Minibinder substitutions against a lipoyl-binding domain-containing protein

The target was a lipoyl-binding domain-containing protein from Planctomycetia, possibly a single domain of it. Target sequence: MEYEVLVPEMDLPTATLTLSGWLANSGDQVESGSPLCEVCAGDILVEIAARHEGIFHRSLLEVDECLAVGMPLGVIEISE

The site comprised an exposed beta strand and its neighbouring loops, a surface of mixed hydrophobic and charged residues. The binder had 73 residues. Starting sequence: QLSIIEIYIIAARAAESLEEAEEIYKLLNEYVAENYPESPPAYFRPDPEKFESISEEEREEARRQAQELLAQQ

The predicted pose of the binder on its target:
């Protein structure tokens, strides 16, 4: 079973969203609250964390790539 | 109409110091955690590099915007 991690709706004023960094990598075991990545929205940094435990599989997005609301950042796989 | 998230962000941009902005973002993060439990957890904070580069003129404009928006509420 997989849970998608999406760029959340943030109601930000017209700011370009970019990936600032990865805090977890593919194959990592994560828990609820584990930091996954950081997004930059102008003068704002937003840390996206896991809601569920499992194995994180990050997307192929690289730092400084542009993001959009609803874009997949990765999935959290629950084995079995 | 502005969301509560947008109001917090505008207030943080009007802050006199990075420390004050960080405290305002703490309040936003508590609000989001209480009111959006179904979304992926997201924790907002100011970018220190960009916050420190804001001119006094830009900060005053943020204050005017914040006051105008509160007056509309």
């Amino acid at each position: 079973m997989e849970y998608e991690v999406l760029v959340p709706e943030m109601d930000l004023p017209t700011a370009t969203l970019t990936l600032s960094g990865w805090l977890a990598n593919s194959g990592d075991q994560v828990e609820s609250g584990s930091p996954l990545c950081e997004v930059c929205a102008g003068d704002i940094l937003v840390e996206i964390a896991a809601r569920h435990e499992g194995i994180f599989h990050r997307s192929l997005l690289e730092v400084d790539e542009c993001l959009a609301v609803g874009m997949p950042l990765g999935v959290i796989e629950i084995s079995e | 109409q502005l969301s509560i998230i947008e109001i917090y962000i505008i207030a943080a941009r009007a802050a006199e110091s990075l420390e004050e902005a960080e405290e305002i973002y703490k309040l936003l993060n508590e609000y989001v955690a209480e009111n959006y439990p179904e979304s992926p957890p997201a924790y907002f904070r100011p970018d220190p590099e960009k916050f420190e580069s804001i001119s006094e003129e830009e900060r005053e404009e943020a204050r005017r915007q914040a006051q105008e928006l509160l007056a509309q509420q």

All structures were predicted, and every change in binding came from a model scoring those interfaces, with nothing measured.

At the start, binder Tyr43 and Arg45 paired their backbones with target Glu47 and Leu45, while binder Pro41 and Asp47 extended the hydrogen bonding to target Ala49 and Asp43. Binder Ile9, Tyr25 and Phe44 gathered around target Ile44. All substitutions below are in the binder, and each design was made from the running best, initially the starting sequence.

The design p.Ile9Leu + p.Arg45Phe was predicted to impair binding and was dropped. Binder Ile9, in the first helix, had rested against target Leu12 and Ile44, and Arg45, in the binder's strand, had formed a salt bridge with target Glu38. Phenylalanine cannot supply that charge, a plausible cost, but the variant could not be placed reliably and neither substitution could be singled out.

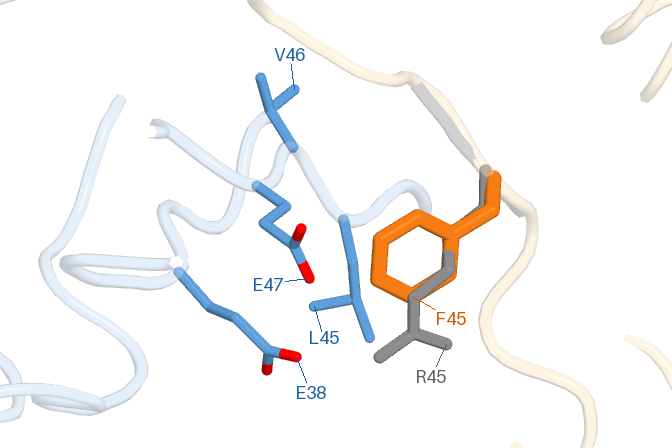
The p.Arg45Phe site near target Glu38 and Leu45, with the old side chain gray, the new one orange and target residues blue. Only one of the repeated predictions is pictured each time, with dashes for its possible hydrogen bonds; a bond that most other predictions lack is treated as absent in the text.

With p.Ile9Val + p.Pro48Asp, predicted binding was about the same, and the running best stood. The shorter Val9 kept target Ile44 but no longer reached target Leu12. In the binder's third helix, Pro48 had only grazed target Leu45, and Asp48 found no consistent partner. The contact between position 9 and target Leu12 thus seemed dispensable.

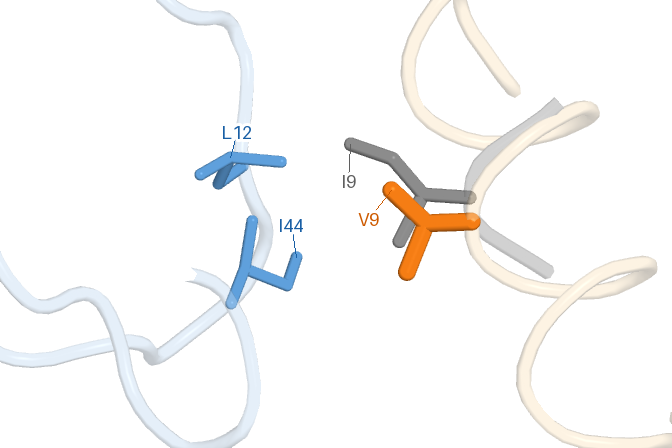
The p.Ile9Val substitution beside target Leu12 and Ile44.

The pair p.Ile9Phe + p.Ser39Pro was inferior by the score and was not kept. Binder Phe9 still met target Leu12 and Ile44, but Pro39 lost the backbone hydrogen bond that serine had made to target Arg51. Binder Pro37 lost its bond to that arginine too, and binder Pro41 stopped packing against target Ala49. Proline may have distorted the loop, or the larger ring may have crowded the helix.

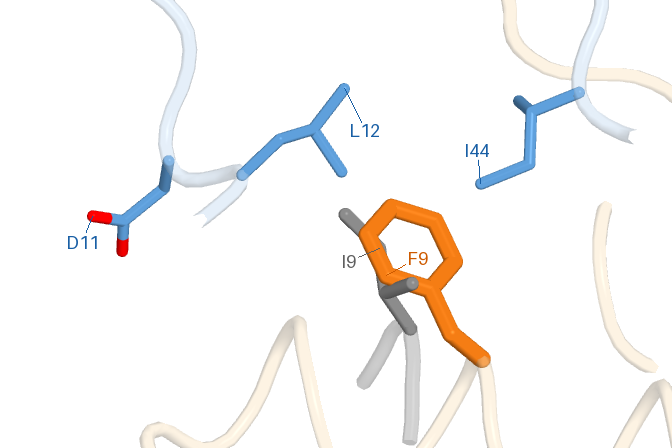
The p.Ile9Phe substitution among target Asp11, Leu12 and Ile44.

On its own, p.Phe44Met left the score essentially unchanged and was not adopted. Methionine at this strand position covered the same target residues as phenylalanine, Met10, Ile44 and Val46, although binder Ser3 slipped away from target Asp11. The patch apparently accepted a flexible hydrophobic chain as readily as an aromatic ring.

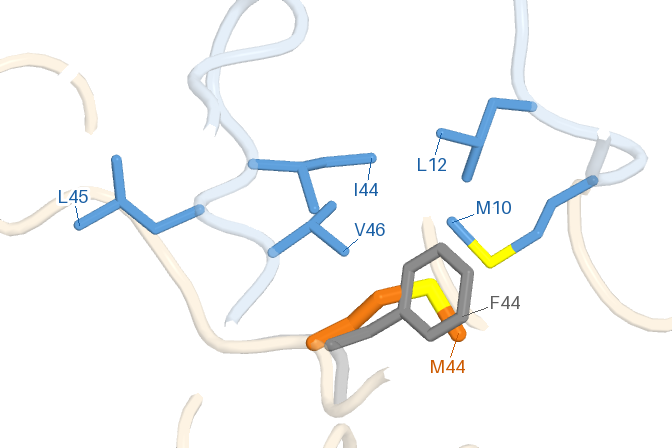
The p.Phe44Met substitution facing target Met10, Ile44 and Val46.

Combining p.Tyr25Lys + p.Lys50Pro was predicted to impair binding severely, and both were discarded. Tyr25, in the binder's second helix, had covered target Ile44. Lys50, in the third, had leaned on target Asp43 and hydrogen-bonded to the backbone of target Gly42. No dependable arrangement emerged for the variant, so a charge beside a hydrophobic residue and a proline within a helix were only possible explanations.

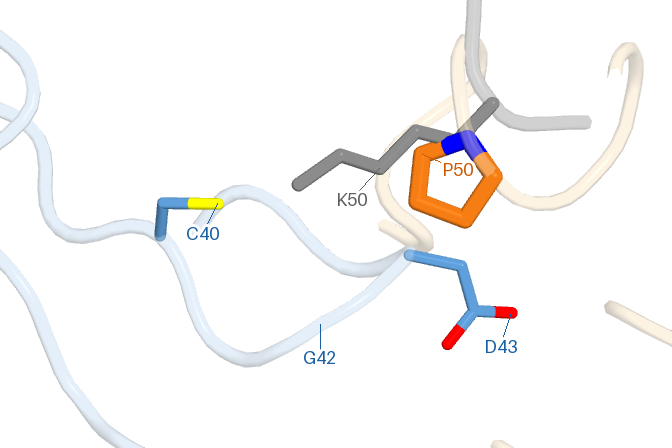
The p.Lys50Pro substitution near target Cys40, Gly42 and Asp43, with the variant laid onto the earlier design's pose.

The design p.Glu6Asp + p.Phe44Tyr scored as inferior and was set aside. Binder Glu6 had touched target Asp11 from the first helix, and binder Phe44 had occupied the hydrophobic patch around target Val46. The new complex was too uncertain to read. Tyrosine may have brought a hydroxyl into nonpolar surroundings, though the shortened acid could also have contributed.

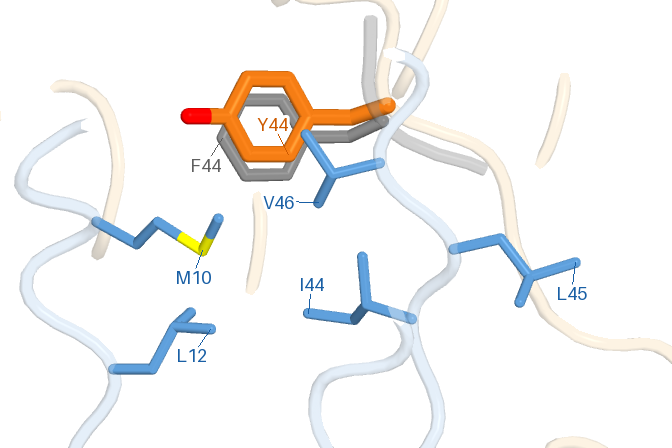
The p.Phe44Tyr substitution with target Met10, Ile44 and Val46.

Next, p.Glu6Asp + p.Pro37Tyr was far inferior by the score, leaving the running best in place. Binder Pro37 had offered its backbone to target Arg51, and replacing its rigid ring may have loosened that loop, but the model gave no trustworthy placement. Both designs containing Asp6 had fared poorly, yet neither separated it from its companion.

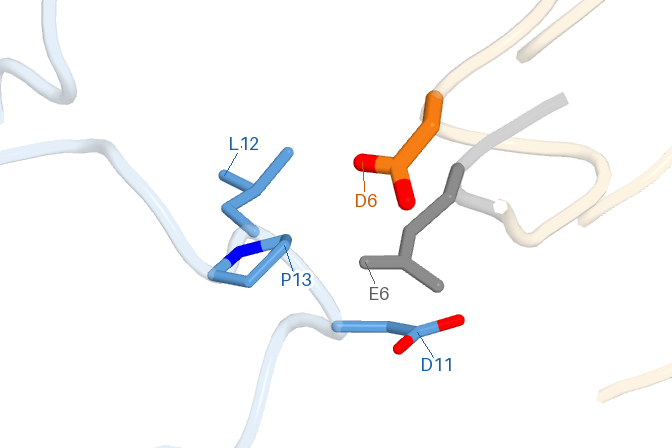
The p.Glu6Asp substitution beside target Asp11, Leu12 and Pro13.

The design p.Ala42Met + p.Lys50Ala was predicted to improve binding and became the running best. In the binder's strand, Ala42 had only skimmed target Pro8, Val46, Glu47 and Ile48, whereas Met42 settled against Pro8 and Val46, probably filling a vacant hydrophobic space. Binder Ala50 stayed against target Asp43 without the hydrogen bond to target Gly42. Elsewhere, binder Ser3 and Tyr36 gained contacts with target Asp11, and binder Ile5 with target Leu12, while binder Phe44 lost target Met10. This design alone could not divide the credit.

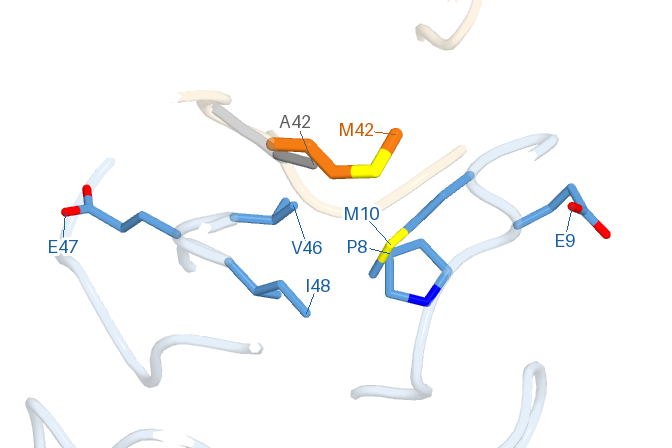
The p.Ala42Met substitution among target Pro8, Val46 and Ile48.

Adding p.Ile5Val + p.Tyr36Trp made little difference to predicted binding, and neither was retained. In the first helix, Val5 touched target Asp11 and Leu12, where isoleucine had touched Met10 and Leu12. In the binder's loop, Trp36 gave up tyrosine's hydrogen bond to target Asp11 but stayed against it and reached target Met10. These exchanges may have roughly cancelled.

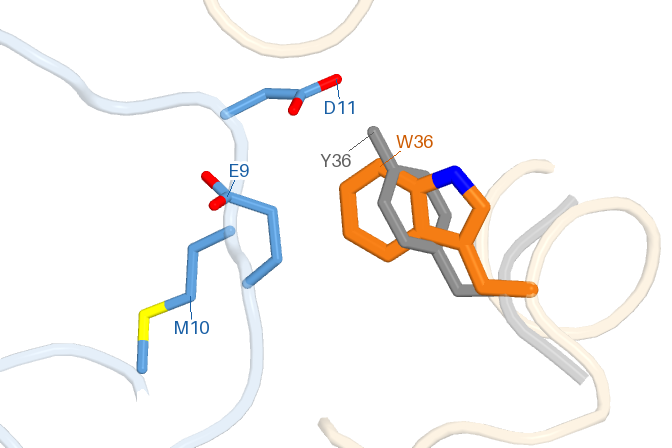
The p.Tyr36Trp substitution near target Glu9, Met10 and Asp11.

The design p.Arg13Lys + p.Tyr43Phe scored about level with the running best and did not replace it. Arg13, in the binder's first helix, had formed a salt bridge with target Asp43, which lysine only brushed. Binder Phe43 lost tyrosine's packing against target Glu47 but preserved the backbone hydrogen bond. Neither the salt bridge nor the hydroxyl appeared essential here.

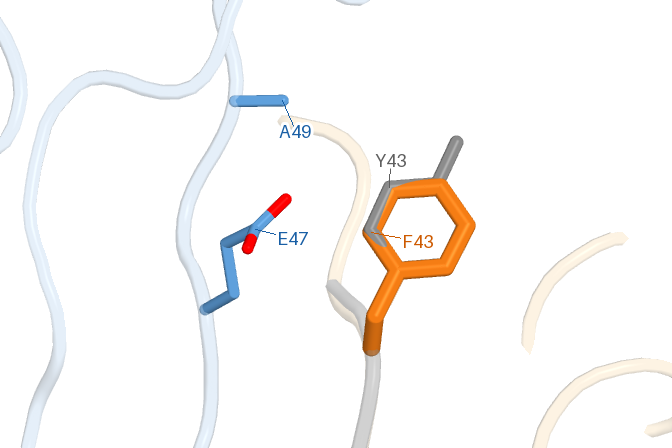
The p.Tyr43Phe substitution beside target Glu47 and Ala49.

The single substitution p.Ile9Ala was superior by the score and was carried forward. Isoleucine had lain against target Leu12 and Ile44, while alanine scarcely reached Ile44, so the contacts did not explain the gain. Alanine favors helices, and its small size may have let the first helix sit more comfortably against the target.

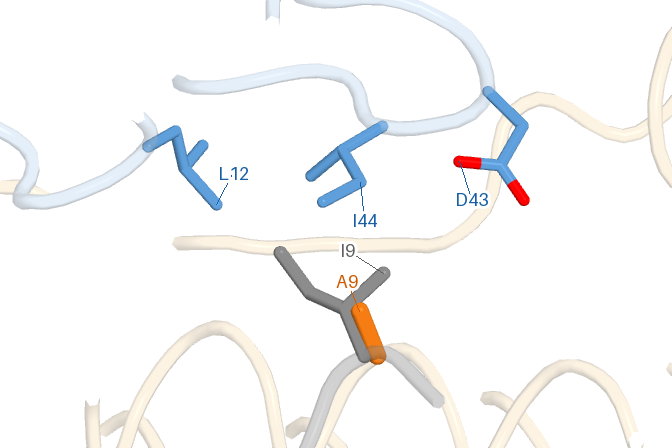
The p.Ile9Ala substitution with target Leu12, Asp43 and Ile44.

For p.Pro40Phe + p.Ala50His, the prediction was greatly impaired binding, and the pair was rejected. Pro40, in the binder's loop, had nestled against target Pro8 and Ile48, but phenylalanine left both and made only glancing contact with target Arg51. Binder His50 still met target Asp43, while binder Tyr36 lost its hold on target Asp11. The contacts suggested a disturbed loop, without clearing the histidine.

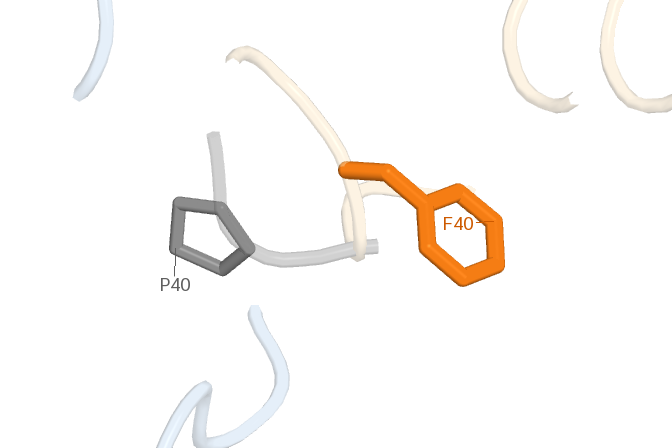
The p.Pro40Phe substitution, with the old binder laid onto the new pose and no target residue near enough to draw.

The design p.Arg13Met + p.Pro40Glu was inferior by the score and went no further. Uncharged Met13 could not maintain the salt bridge to target Asp43. Binder Glu40 lay against target Val5, Ile48 and Arg51 but no longer Pro8, and the backbone bond to target Arg51 shifted from binder Ser39 to binder Glu38. Since the Lys13 design had lost the same salt bridge at no evident cost, the loop change seemed the likelier cause.

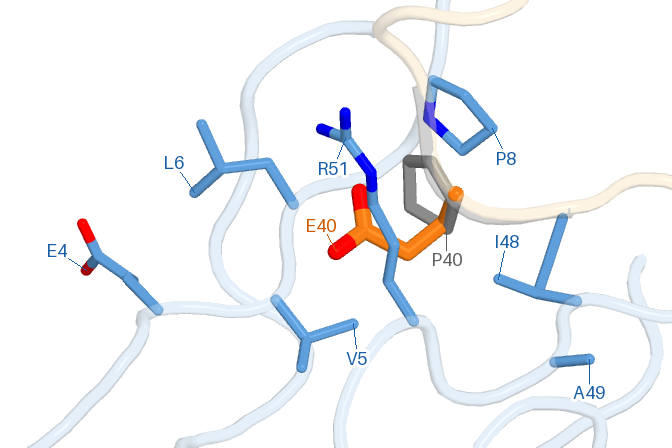
The p.Pro40Glu substitution among target Val5, Pro8, Ile48 and Arg51.

Together, p.Ser39Gly + p.Met42Phe were predicted to impair binding strongly, and the running best was unchanged. Binder Gly39 preserved the backbone bond to target Arg51. Binder Phe42 kept target Pro8 and Val46 and added Met10, but binder Ile5, Glu6 and Tyr36 lost interactions with target Met10, Pro13 and Asp11, respectively. The rigid ring may have gained its contact by displacing that target loop.

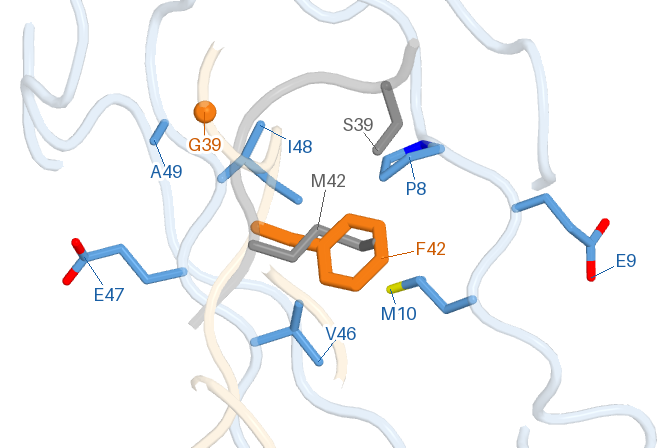
The p.Met42Phe and p.Ser39Gly substitutions with target Pro8, Met10 and Val46.

The design p.Tyr25Phe + p.Pro41Asp was much inferior by the score and was abandoned. Binder Phe25 still covered target Ile44. Binder Asp41 kept the backbone bond to target Ala49 and gained a salt bridge with target Arg51, but lost target Ala50. Nearby, binder Ser39 lost its bond to target Arg51, and binder Pro40 came away from target Pro8. The new charge pair perhaps could not compensate for the loop shape that proline had provided.

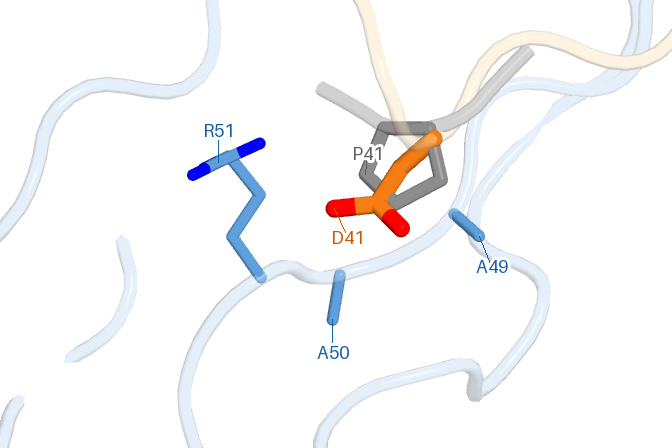
The p.Pro41Asp substitution beside target Ala49, Ala50 and Arg51.

With p.Ala14Gly + p.Ser39Gly, binding was predicted to improve, and both joined the running best. Position 14, in the first helix, had no stable target contact before or after, and Gly39 made the same backbone bond to target Arg51 as serine. Binder Ala9 now rested against target Ile44, hinting at a small adjustment, but the contacts explained little. The result also suggested that Phe42 had been the liability in the earlier Gly39 design.

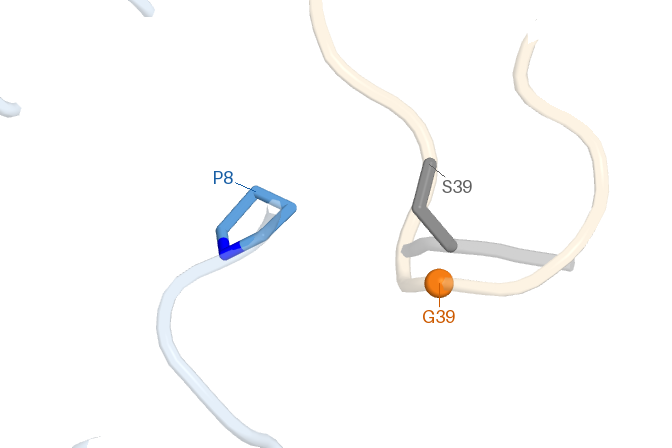
The p.Ser39Gly substitution near target Pro8.

The reversion p.Met42Ala was far inferior by the score, so methionine stayed. Alanine surrendered the packing against target Pro8 and Val46, leaving only faint contact with the target strand. Binder Glu6 also lost target Pro13, and binder Tyr36 lost target Asp11, losses that new contacts from binder Pro40 and Pro41 apparently did not offset. Tested alone, this change showed that Met42 contributed heavily to predicted binding.

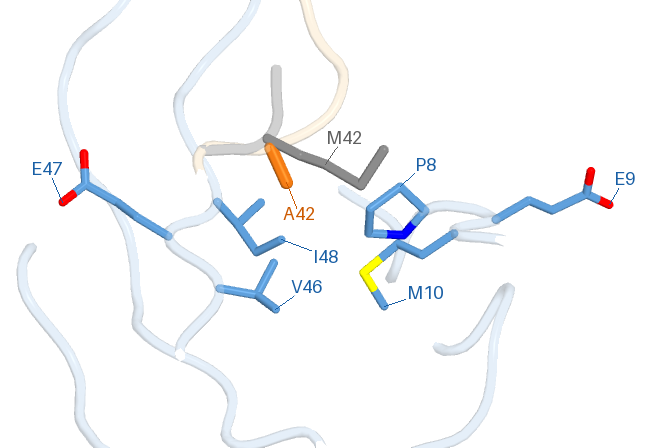
The p.Met42Ala substitution among target Pro8, Val46, Glu47 and Ile48.

The overall best design carried p.Ile9Ala + p.Ala14Gly + p.Ser39Gly + p.Ala42Met + p.Lys50Ala. It was far superior to the start by the score, and its interface was predicted with confidence. Final sequence: QLSIIEIYAIAARGAESLEEAEEIYKLLNEYVAENYPEGPPMYFRPDPEAFESISEEEREEARRQAQELLAQQ

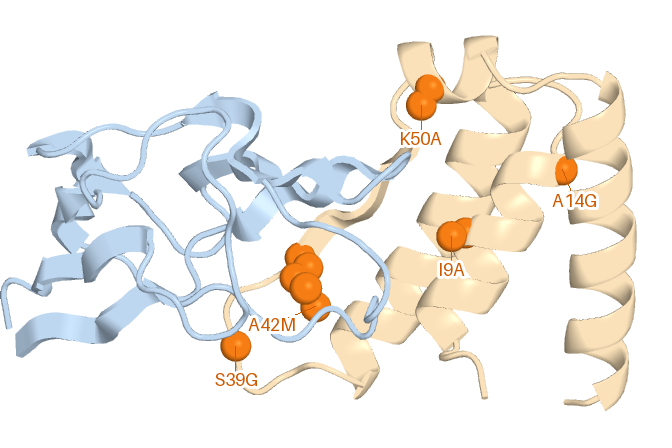
The whole final complex, with the target pale blue, the binder pale orange and side chains that differ from the start as orange spheres.

Overall, the predictions favored a binder that paired its backbone at positions 41, 43, 45 and 47 with target Ala49, Glu47, Leu45 and Asp43. The clearest side-chain preferences were methionine at 42, reaching target Pro8 and Val46, and a small alanine at 9, beside target Ile44. Position 44 accepted either phenylalanine or methionine. With less certainty, because they were changed only in pairs, the predictions supported keeping binder prolines 37, 40 and 41, an aromatic residue at 25 against target Ile44, and binder Arg45 opposite target Glu38. Binder positions 5, 13, 36 and 43 tolerated conservative changes, and the best design had glycine at 14 and 39 and alanine at 50.

The predictions argued most directly against shrinking position 42. They also disfavored designs with phenylalanine there, leucine or phenylalanine at 9, aspartate at 6, tyrosine at 44, proline at 39, or proline or histidine at 50, although each came with a second substitution. An added contact or salt bridge did not ensure better predicted binding when neighbouring interactions with the target's loops were lost.